Substitutions in a nanobody modelled against the chaperone NapD

The target, NapD from Aliamphritea: MNAQQDDSYHDDKDLHIASLVVMSHPDHLQQVQETIFSIPGTEIPNSTPEGKLVVVLEADDQAQLLDRIDHIQGADHILSASLVYHHIA

The starting nanobody, numbered sequentially rather than by an antibody scheme: QVQLQESGGGLEQPGGSLRLSCATSGVPFVGLAKGWYRQAPGKQRELVATFLTGGVIKYADFVEGRFTISRDNAKNTVYLQMNGLRPEDTAVYYCHAVVISLEDYEPYEYWGQGTQVTVSS

Folding the sequences together gives this model.
């Protein structure tokens, strides 16, 4: 309830925005992209054939953001996912 | 390297308007944040307005609807339209960007050299 109560005070100005650099196996890049796209609030503004991706995440609070990052970090064919930018708008 | 070039500063009267521009050039990148900070004499640099990813825009509270940030992605340029200028807006205005370089997939922060805005009292 506390996290939901904090969310009830917030609008677009408290949106959590994060950017990740993701390293993945290049032979599975399409599968990696599909997994990331399945997560609500994600975009992939850039990727390379070598399996590098920039991933942008939006979440309503920190717990939701961390859950989405954990989902990416634990996905098949993802070698690493590093948080490189975080802003609360 | 990425370079930021500001322009559009100058002297104005209270209630007047100025439009600042910041063009970005250099190596390919993904933009994570791009916008404007300002620094008045004897004060700390403070956020004015910035684009974030996902089309999100943040304004400092002191802007009070007087300034509008906009962009032209074809020109890699961000603008700050400043209306209702007050003497308190007198400062050096800096373009600021946070990017991921597509050469090495590392984050970098850039600042412009600044453009002076002076609002007469």
């Amino acid at each position: 309830m506390n996290a939901q109560q904090d969310d009830s005070y917030h609008d677009d100005k408290d949106l959590h925005i994060a950017s990740l650099v993701v390293m993945s196996h290049p032979d599975h890049l399409q599968q990696v992209q599909e997994t990331i796209f399945s997560i609500p609030g994600t975009e992939i503004p850039n990727s390379t054939p070598e399996g590098k991706l920039v991933v942008v995440l939006e979440a309503d609070d920190q717990a939701q953001l961390l859950d989405r990052i954990d989902h990416i970090q634990g996905a098949d064919h993802i070698l690493s996912a590093s948080l490189v930018y975080h802003h609360i708008a | 390297q990425v370079q930021l070039q500001e322009s559009g500063g100058g002297l104005e009267q209270p209630g007047g308007s100025l439009r600042l521009s910041c063009a970005t050039s250099g190596v390919p990148f993904v933009g994570l944040a791009k916008g404007w900070y300002r620094q008045a004499p004897g004060k700390q640099r403070e956020l004015v307005a910035t684009f974030l990813t996902g089309g999100v825009i943040k304004y400092a509270d002191f802007v009070e609807g007087r300034f509008t940030i906009s962009r032209d992605n074809a020109k890699n340029t961000v603008y700050l339209q400043m209306n209702g200028l007050r003497p308190e807006d007198t400062a050096v205005y800096y373009c600021h960007a946070v990017v991921i370089s597509l050469e090495d997939y590392e984050p970098y922060e850039y600042w412009g050299q600044g453009t002076q805005v002076t609002v007469s009292s």

All structures and outcomes here came from computational prediction, and none was measured.

Step 1 changed the binder's T to F at position 53, K to N at 58 and L to Y at 102, which in silico was expected to lower affinity sharply. T53 in CDR2 had rested on target V56, K58 had grazed target H87 and I88, and L102 in CDR3 had met target N46. The variant could not be placed reliably, and no single substitution could be blamed.

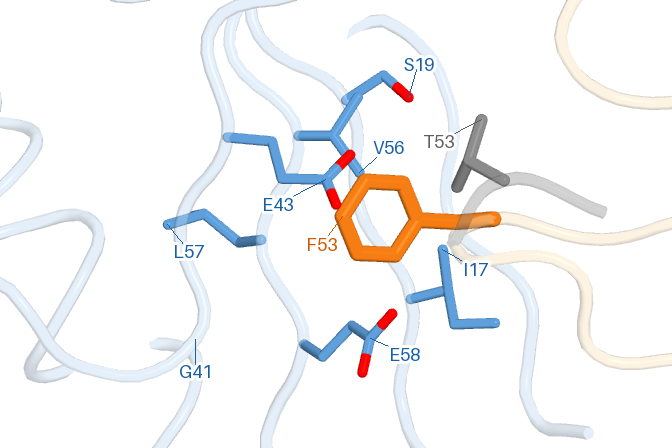
T to F at 53, overlaid on the earlier pose near target I17, E43 and V56, with the old side chain gray, the new one orange and target residues blue. These views use one predicted model apiece and draw its polar contacts as dashes; only those that persist from model to model count as bonds in the text.

Step 2 changed L to F at position 102 alone and, per the model, probably impaired recognition severely. The contact with target N46 gave way to an uncertain binding mode. With step 1, this suggested that an aromatic ring fitted poorly here.

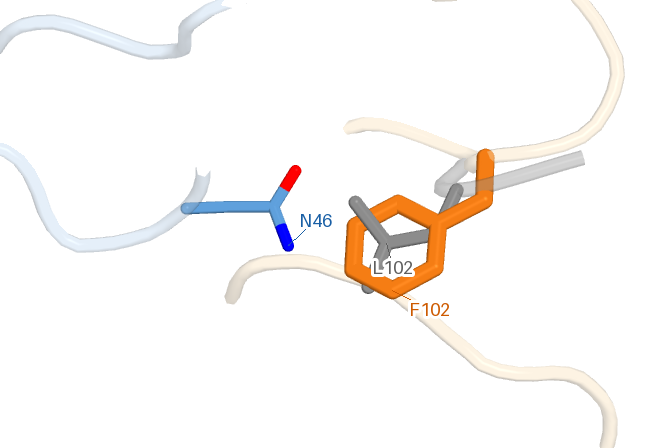
L to F at 102, beside target N46.

Step 3 combined T to S at position 53 with V to I at 56, and scoring placed the pair about level with the running best. S53 still touched target V56, while the longer I56 added target L15 and E58 to the existing contact with I17. The wider reach brought no evident gain, and the starting design stayed.

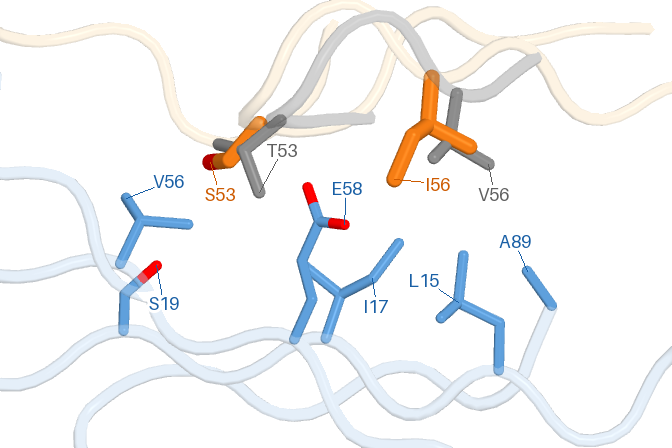
V to I at 56 and T to S at 53, with target L15, I17, V56 and E58.

Step 4 made L to F at position 52, V to P at 56 and I to R at 100, and the complex was likely far looser than with the running best. Binder L52 had lain against target I17, Y85 and H87, binder V56 against I17, and I100 against target V21, V54 and V84. No dependable pose emerged. A charge among three valines was one plausible cause.

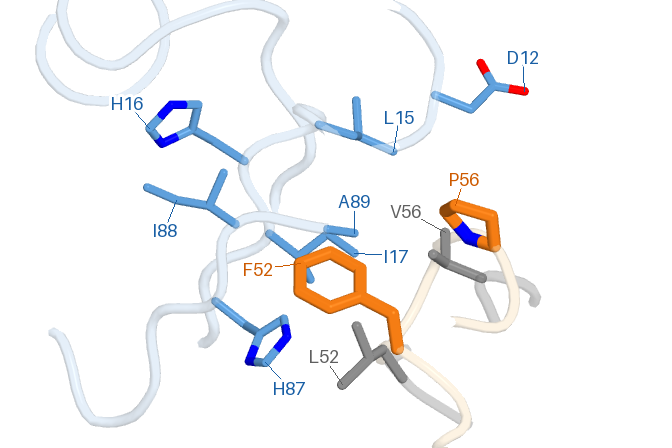
L to F at 52 and V to P at 56, overlaid on the earlier pose near target L15, I17 and H87.

Step 5 tried I to D at position 100 alone, which in silico was expected to reduce affinity greatly. The model found no convincing pose. Target V21, V54 and V84 offered a hydrocarbon surface, whose side chains presumably could not replace the water around a carboxylate.

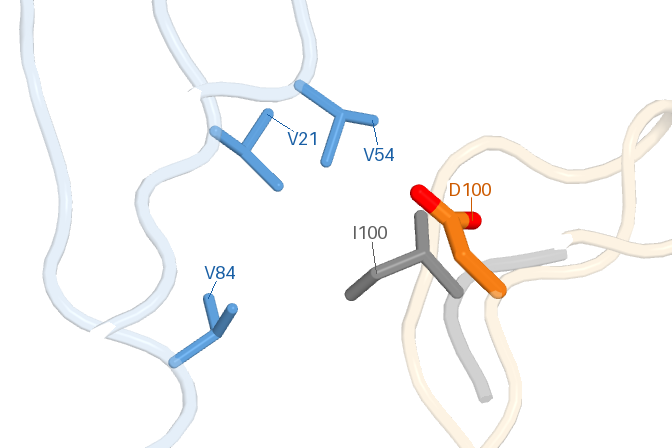
I to D at 100, overlaid on the earlier pose beside target V21, V54 and V84.

Step 6 paired Y to R at position 105 with P to G at 107 and, per the model, probably damaged recognition badly. Y105 had covered target V21, T48, K52 and V54 and hydrogen-bonded to N46, while P107 had touched target V84. The variant's placement was unresolved. Losing the aromatic ring, making CDR3 more flexible, or both could have been responsible.

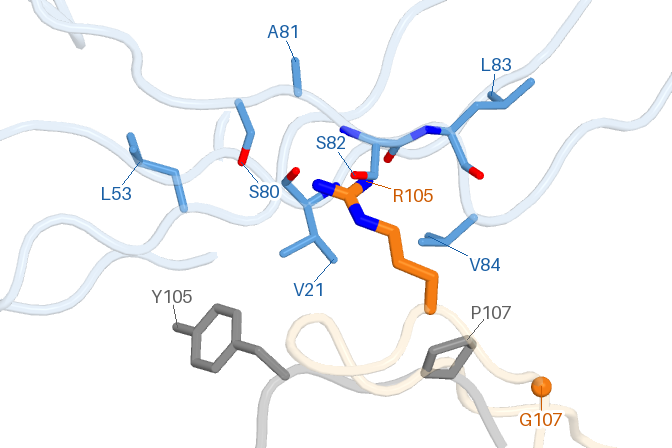
Y to R at 105 and P to G at 107, overlaid on the earlier pose near target V21, L53 and V84.

Step 7 changed G to L at position 54, and scoring put it far above the running best. The CDR2 glycine had hardly reached target E58, whereas leucine packed against target E43, V56, L57 and E58. It apparently filled unused space, meeting hydrophobic residues and perhaps the carbon stems of the glutamates. This design became the running best.

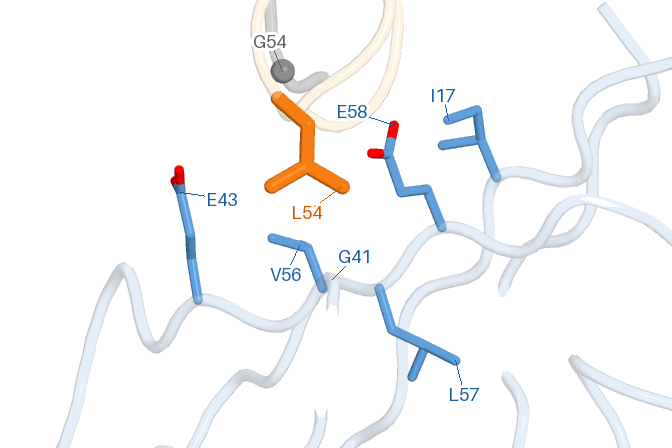
G to L at 54, with target E43, V56, L57 and E58.

Step 8 made V to Q at position 30, L to K at 54 and P to F at 107, and the complex was likely much looser than with the running best. V30 in CDR1 had packed on target P45, N46 and V54, L54 had held its new site, and P107 had met target V84. No trustworthy pose remained. Two nonpolar contacts had turned polar or charged, but the effects could not be separated.

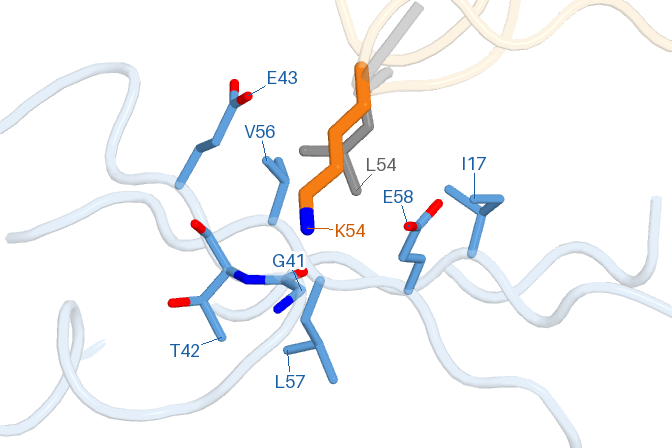
L to K at 54, overlaid on the earlier pose near target E43, V56, L57 and E58.

Step 9 combined T to P at position 53, V to I at 56 and K to E at 58, which in silico was expected to raise affinity. P53 kept the contact with target V56 and added I17 and Y85, while I56 touched target L15 and I17 as valine had. Binder E58 retained lysine's contact with target A89 and also packed against and hydrogen-bonded to H87. That bond or a stiffer CDR2 may have helped, though neither was tested alone. All three substitutions were carried forward.

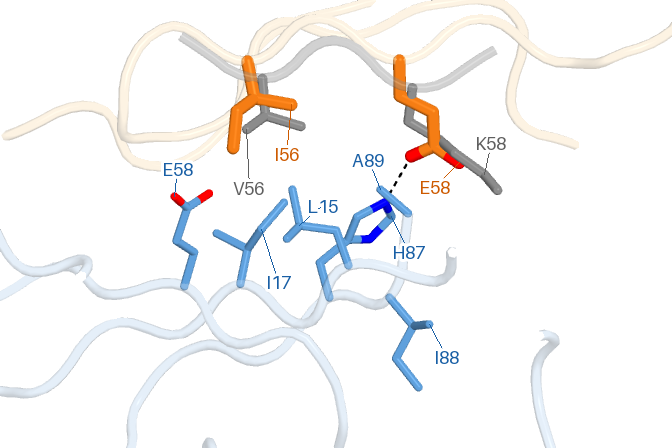
V to I at 56 and K to E at 58, with target L15, I17, H87 and A89.

Step 10 paired K to R at position 34 with S to L at 101 and, per the model, probably enhanced recognition. Neither position touched the target consistently, before or after. Binder Y105 gained target L53, while P53 lost target Y85 and binder E58 lost its packing on H87 but kept the hydrogen bond. These shifts did not explain the gain. Both substitutions joined the running best.

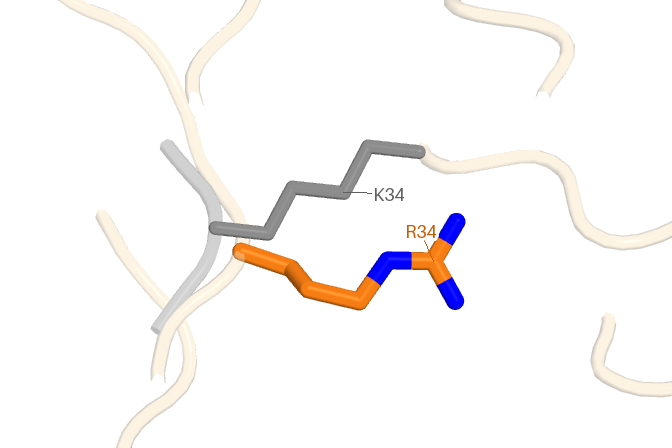
K to R at 34, with no target residue near enough to draw.

Step 11 made I to R at position 56, E to K at 58 and V to L at 98, and scoring ranked the variant far below the running best. R56 traded target I17 for L15 and a salt bridge to target E58. Binder K58 lost the hydrogen bond to H87, and L98 lay on target Y85 as valine had, while binder A33 left Y85 and P53 regained it. The salt bridge apparently could not offset the lost contacts.

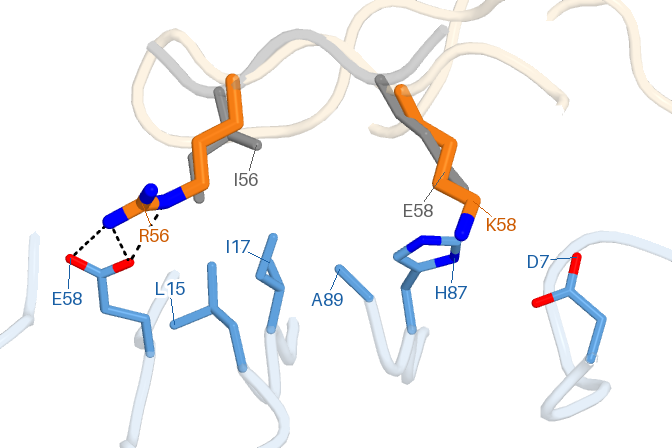
I to R at 56 and E to K at 58, with target L15, I17, E58 and H87.

Step 12 made V to S at position 30, L to W at 52 and L to R at 54, and the complex was likely far looser than with the running best. S30 exchanged its packing for a hydrogen bond to target N46, while Y105 lost one to that residue. W52 kept leucine's partners. R54 left target L57 but reached G41, hydrogen-bonded to the T42 backbone and formed a salt bridge with target E58. Again, new polar bonds seemed a poor trade for nonpolar packing.

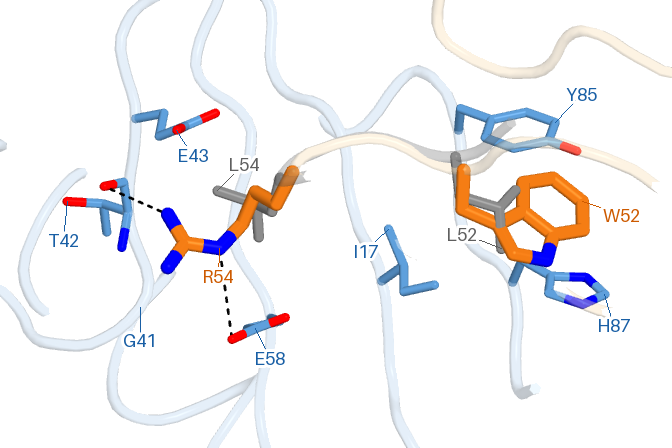
L to R at 54 and L to W at 52, with target I17, T42, E58, Y85 and H87.

Step 13 tried L to K at position 52 alone, which in silico was expected to weaken binding greatly. Lysine hydrogen-bonded to target Y85 and H87 but no longer packed on I17 or Y85. Binder L54 also lost target L57, and binder E58 lost A89. Covering this site with hydrocarbon appeared to matter more than bonding to its polar groups.

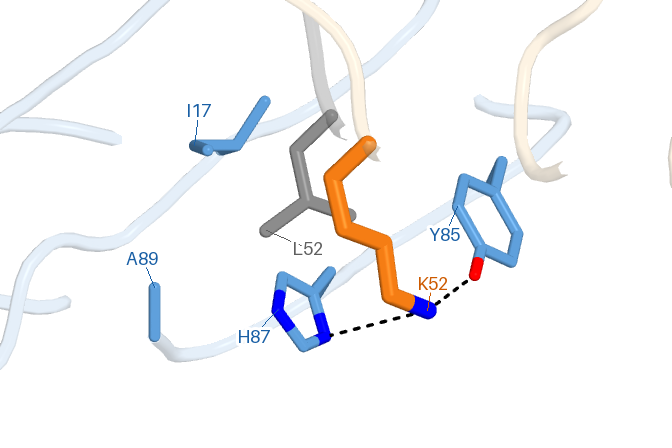
L to K at 52, with target I17, Y85, H87 and A89.

Step 14 changed I to M at position 100 and, per the model, probably impaired recognition severely. Methionine still met target V21, V54 and V84, but binder V30 lost target N46 and V54, and L52 lost target Y85. Hydrophobicity alone was evidently insufficient, and isoleucine's compact, branched shape may have helped seat the other loops.

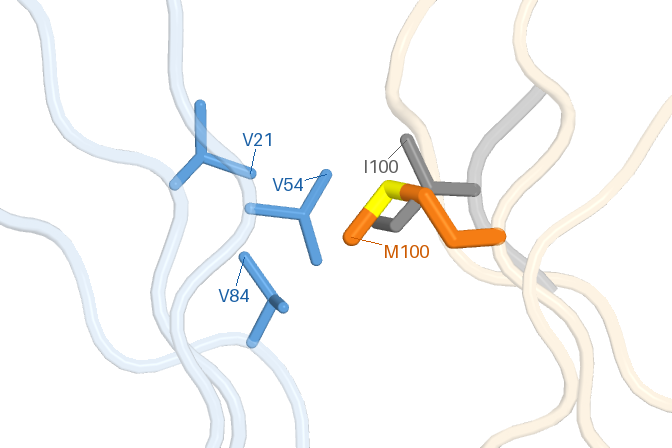
I to M at 100, with target V21, V54 and V84.

Step 15 changed I to K at position 100, and scoring left it far below the running best. In place of the packing on the three target valines, there was no credible pose. Charges of both signs had now fared badly here, consistent with a site needing a well-fitted nonpolar side chain.

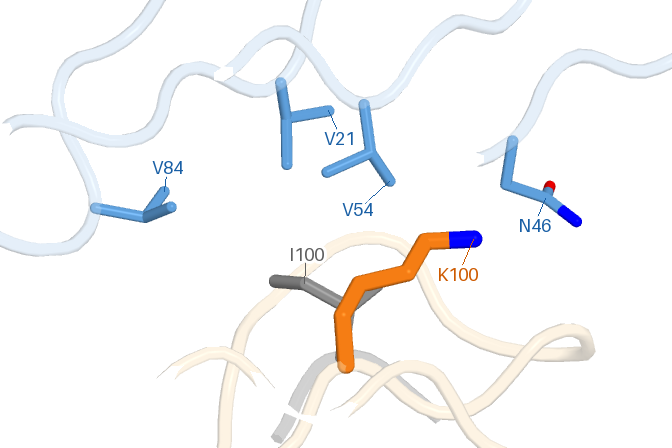
I to K at 100, overlaid on the earlier pose near target V21, N46, V54 and V84.

Step 16 combined V to I at position 30, V to H at 98 and Y to W at 105, and the complex was likely looser than with the running best. I30 lost target P45, while H98 stayed on target Y85 and added a hydrogen bond to the V84 backbone. W105 lost target V21 and the hydrogen bonds to N46, and I100 lost target V54. The missing tyrosine hydroxyl was a plausible but unproven cause.

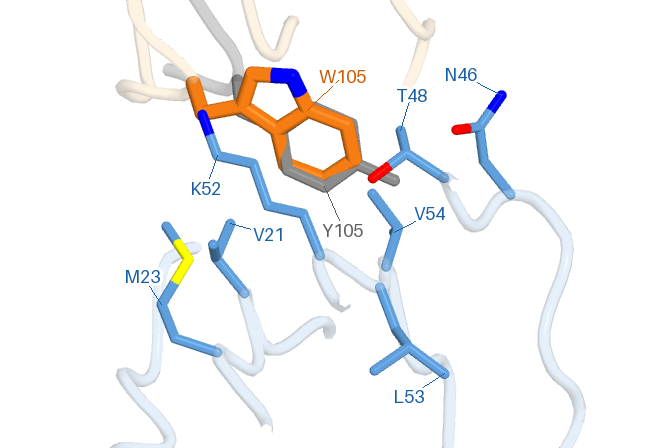
Y to W at 105, with target V21, N46, T48, K52, L53 and V54.

Step 17 tried L to W at position 52 alone, which in silico was expected to lower affinity. Tryptophan kept target I17, Y85 and H87, but I100 lost target V84, perhaps because the bulky ring shifted the binder. The drop was smaller than in step 12, suggesting that the substitutions at 30 or 54 had added to that loss.

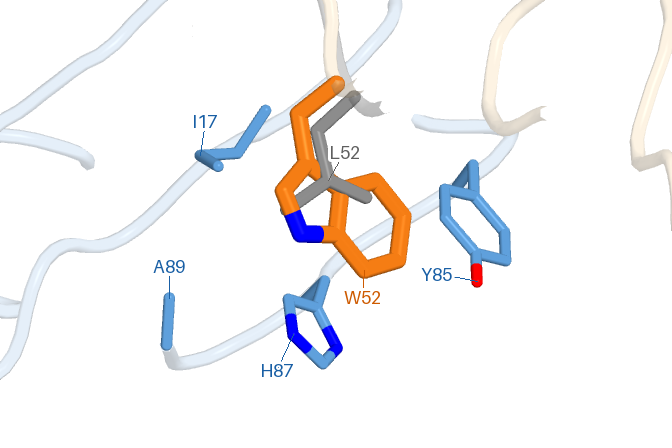
L to W at 52, with target I17, Y85, H87 and A89.

Step 18 changed Y to M at position 105 and, per the model, probably impaired recognition. Methionine retained target K52, L53 and V54 but gave up V21, T48 and the hydrogen bonds to N46. Tyrosine seemed to suit this site by supplying both a broad ring and a hydroxyl.

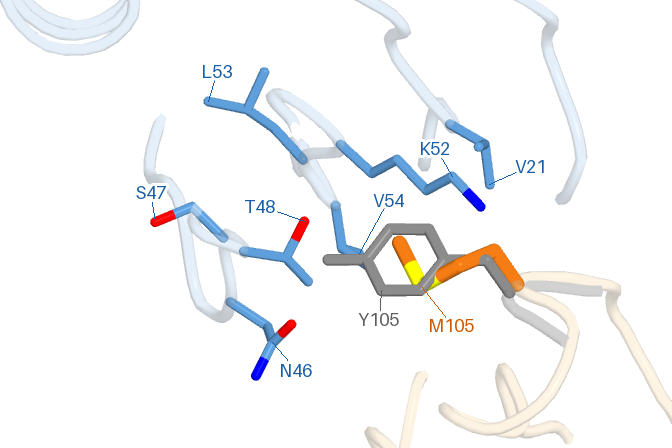
Y to M at 105, with target V21, N46, T48, K52, L53 and V54.

The best design overall was that of step 10, with a confidently modelled interface and far better predicted binding than the start. It carried K to R at 34, T to P at 53, G to L at 54, V to I at 56, K to E at 58 and S to L at 101.

Its sequence: QVQLQESGGGLEQPGGSLRLSCATSGVPFVGLARGWYRQAPGKQRELVATFLPLGIIEYADFVEGRFTISRDNAKNTVYLQMNGLRPEDTAVYYCHAVVILLEDYEPYEYWGQGTQVTVSS

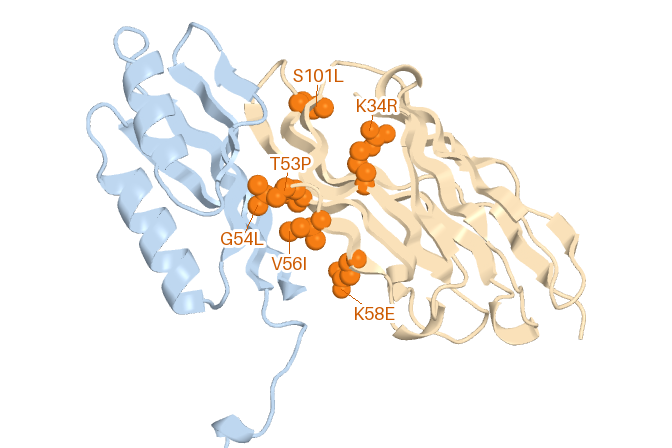
The whole final complex, with the target pale blue, the binder pale orange and side chains differing from the start as orange spheres.

The predictions favored closely fitted nonpolar side chains on NapD's strands. Binder position 100 needed isoleucine against target V21, V54 and V84, and position 52 did best with leucine against target I17, Y85 and H87. Leucine at 54, reaching target E43, V56, L57 and E58, gave the only gain traceable to one substitution. Tyrosine was preferred at 105, where it combined packing with hydrogen bonds to target N46. Binder P53, I56 and E58, the last bonded to target H87, were favored as a group, as were R34 and L101, which lacked steady target contact. Binder V30, L32, A33, V98 and P107 completed the interface but were never varied alone.

The predictions argued against charge at 52 or 100, methionine at 100 or 105, tryptophan at 52 and an aromatic ring at 102. Variants that traded nonpolar packing for salt bridges to target E58 also fared poorly, though each carried other substitutions.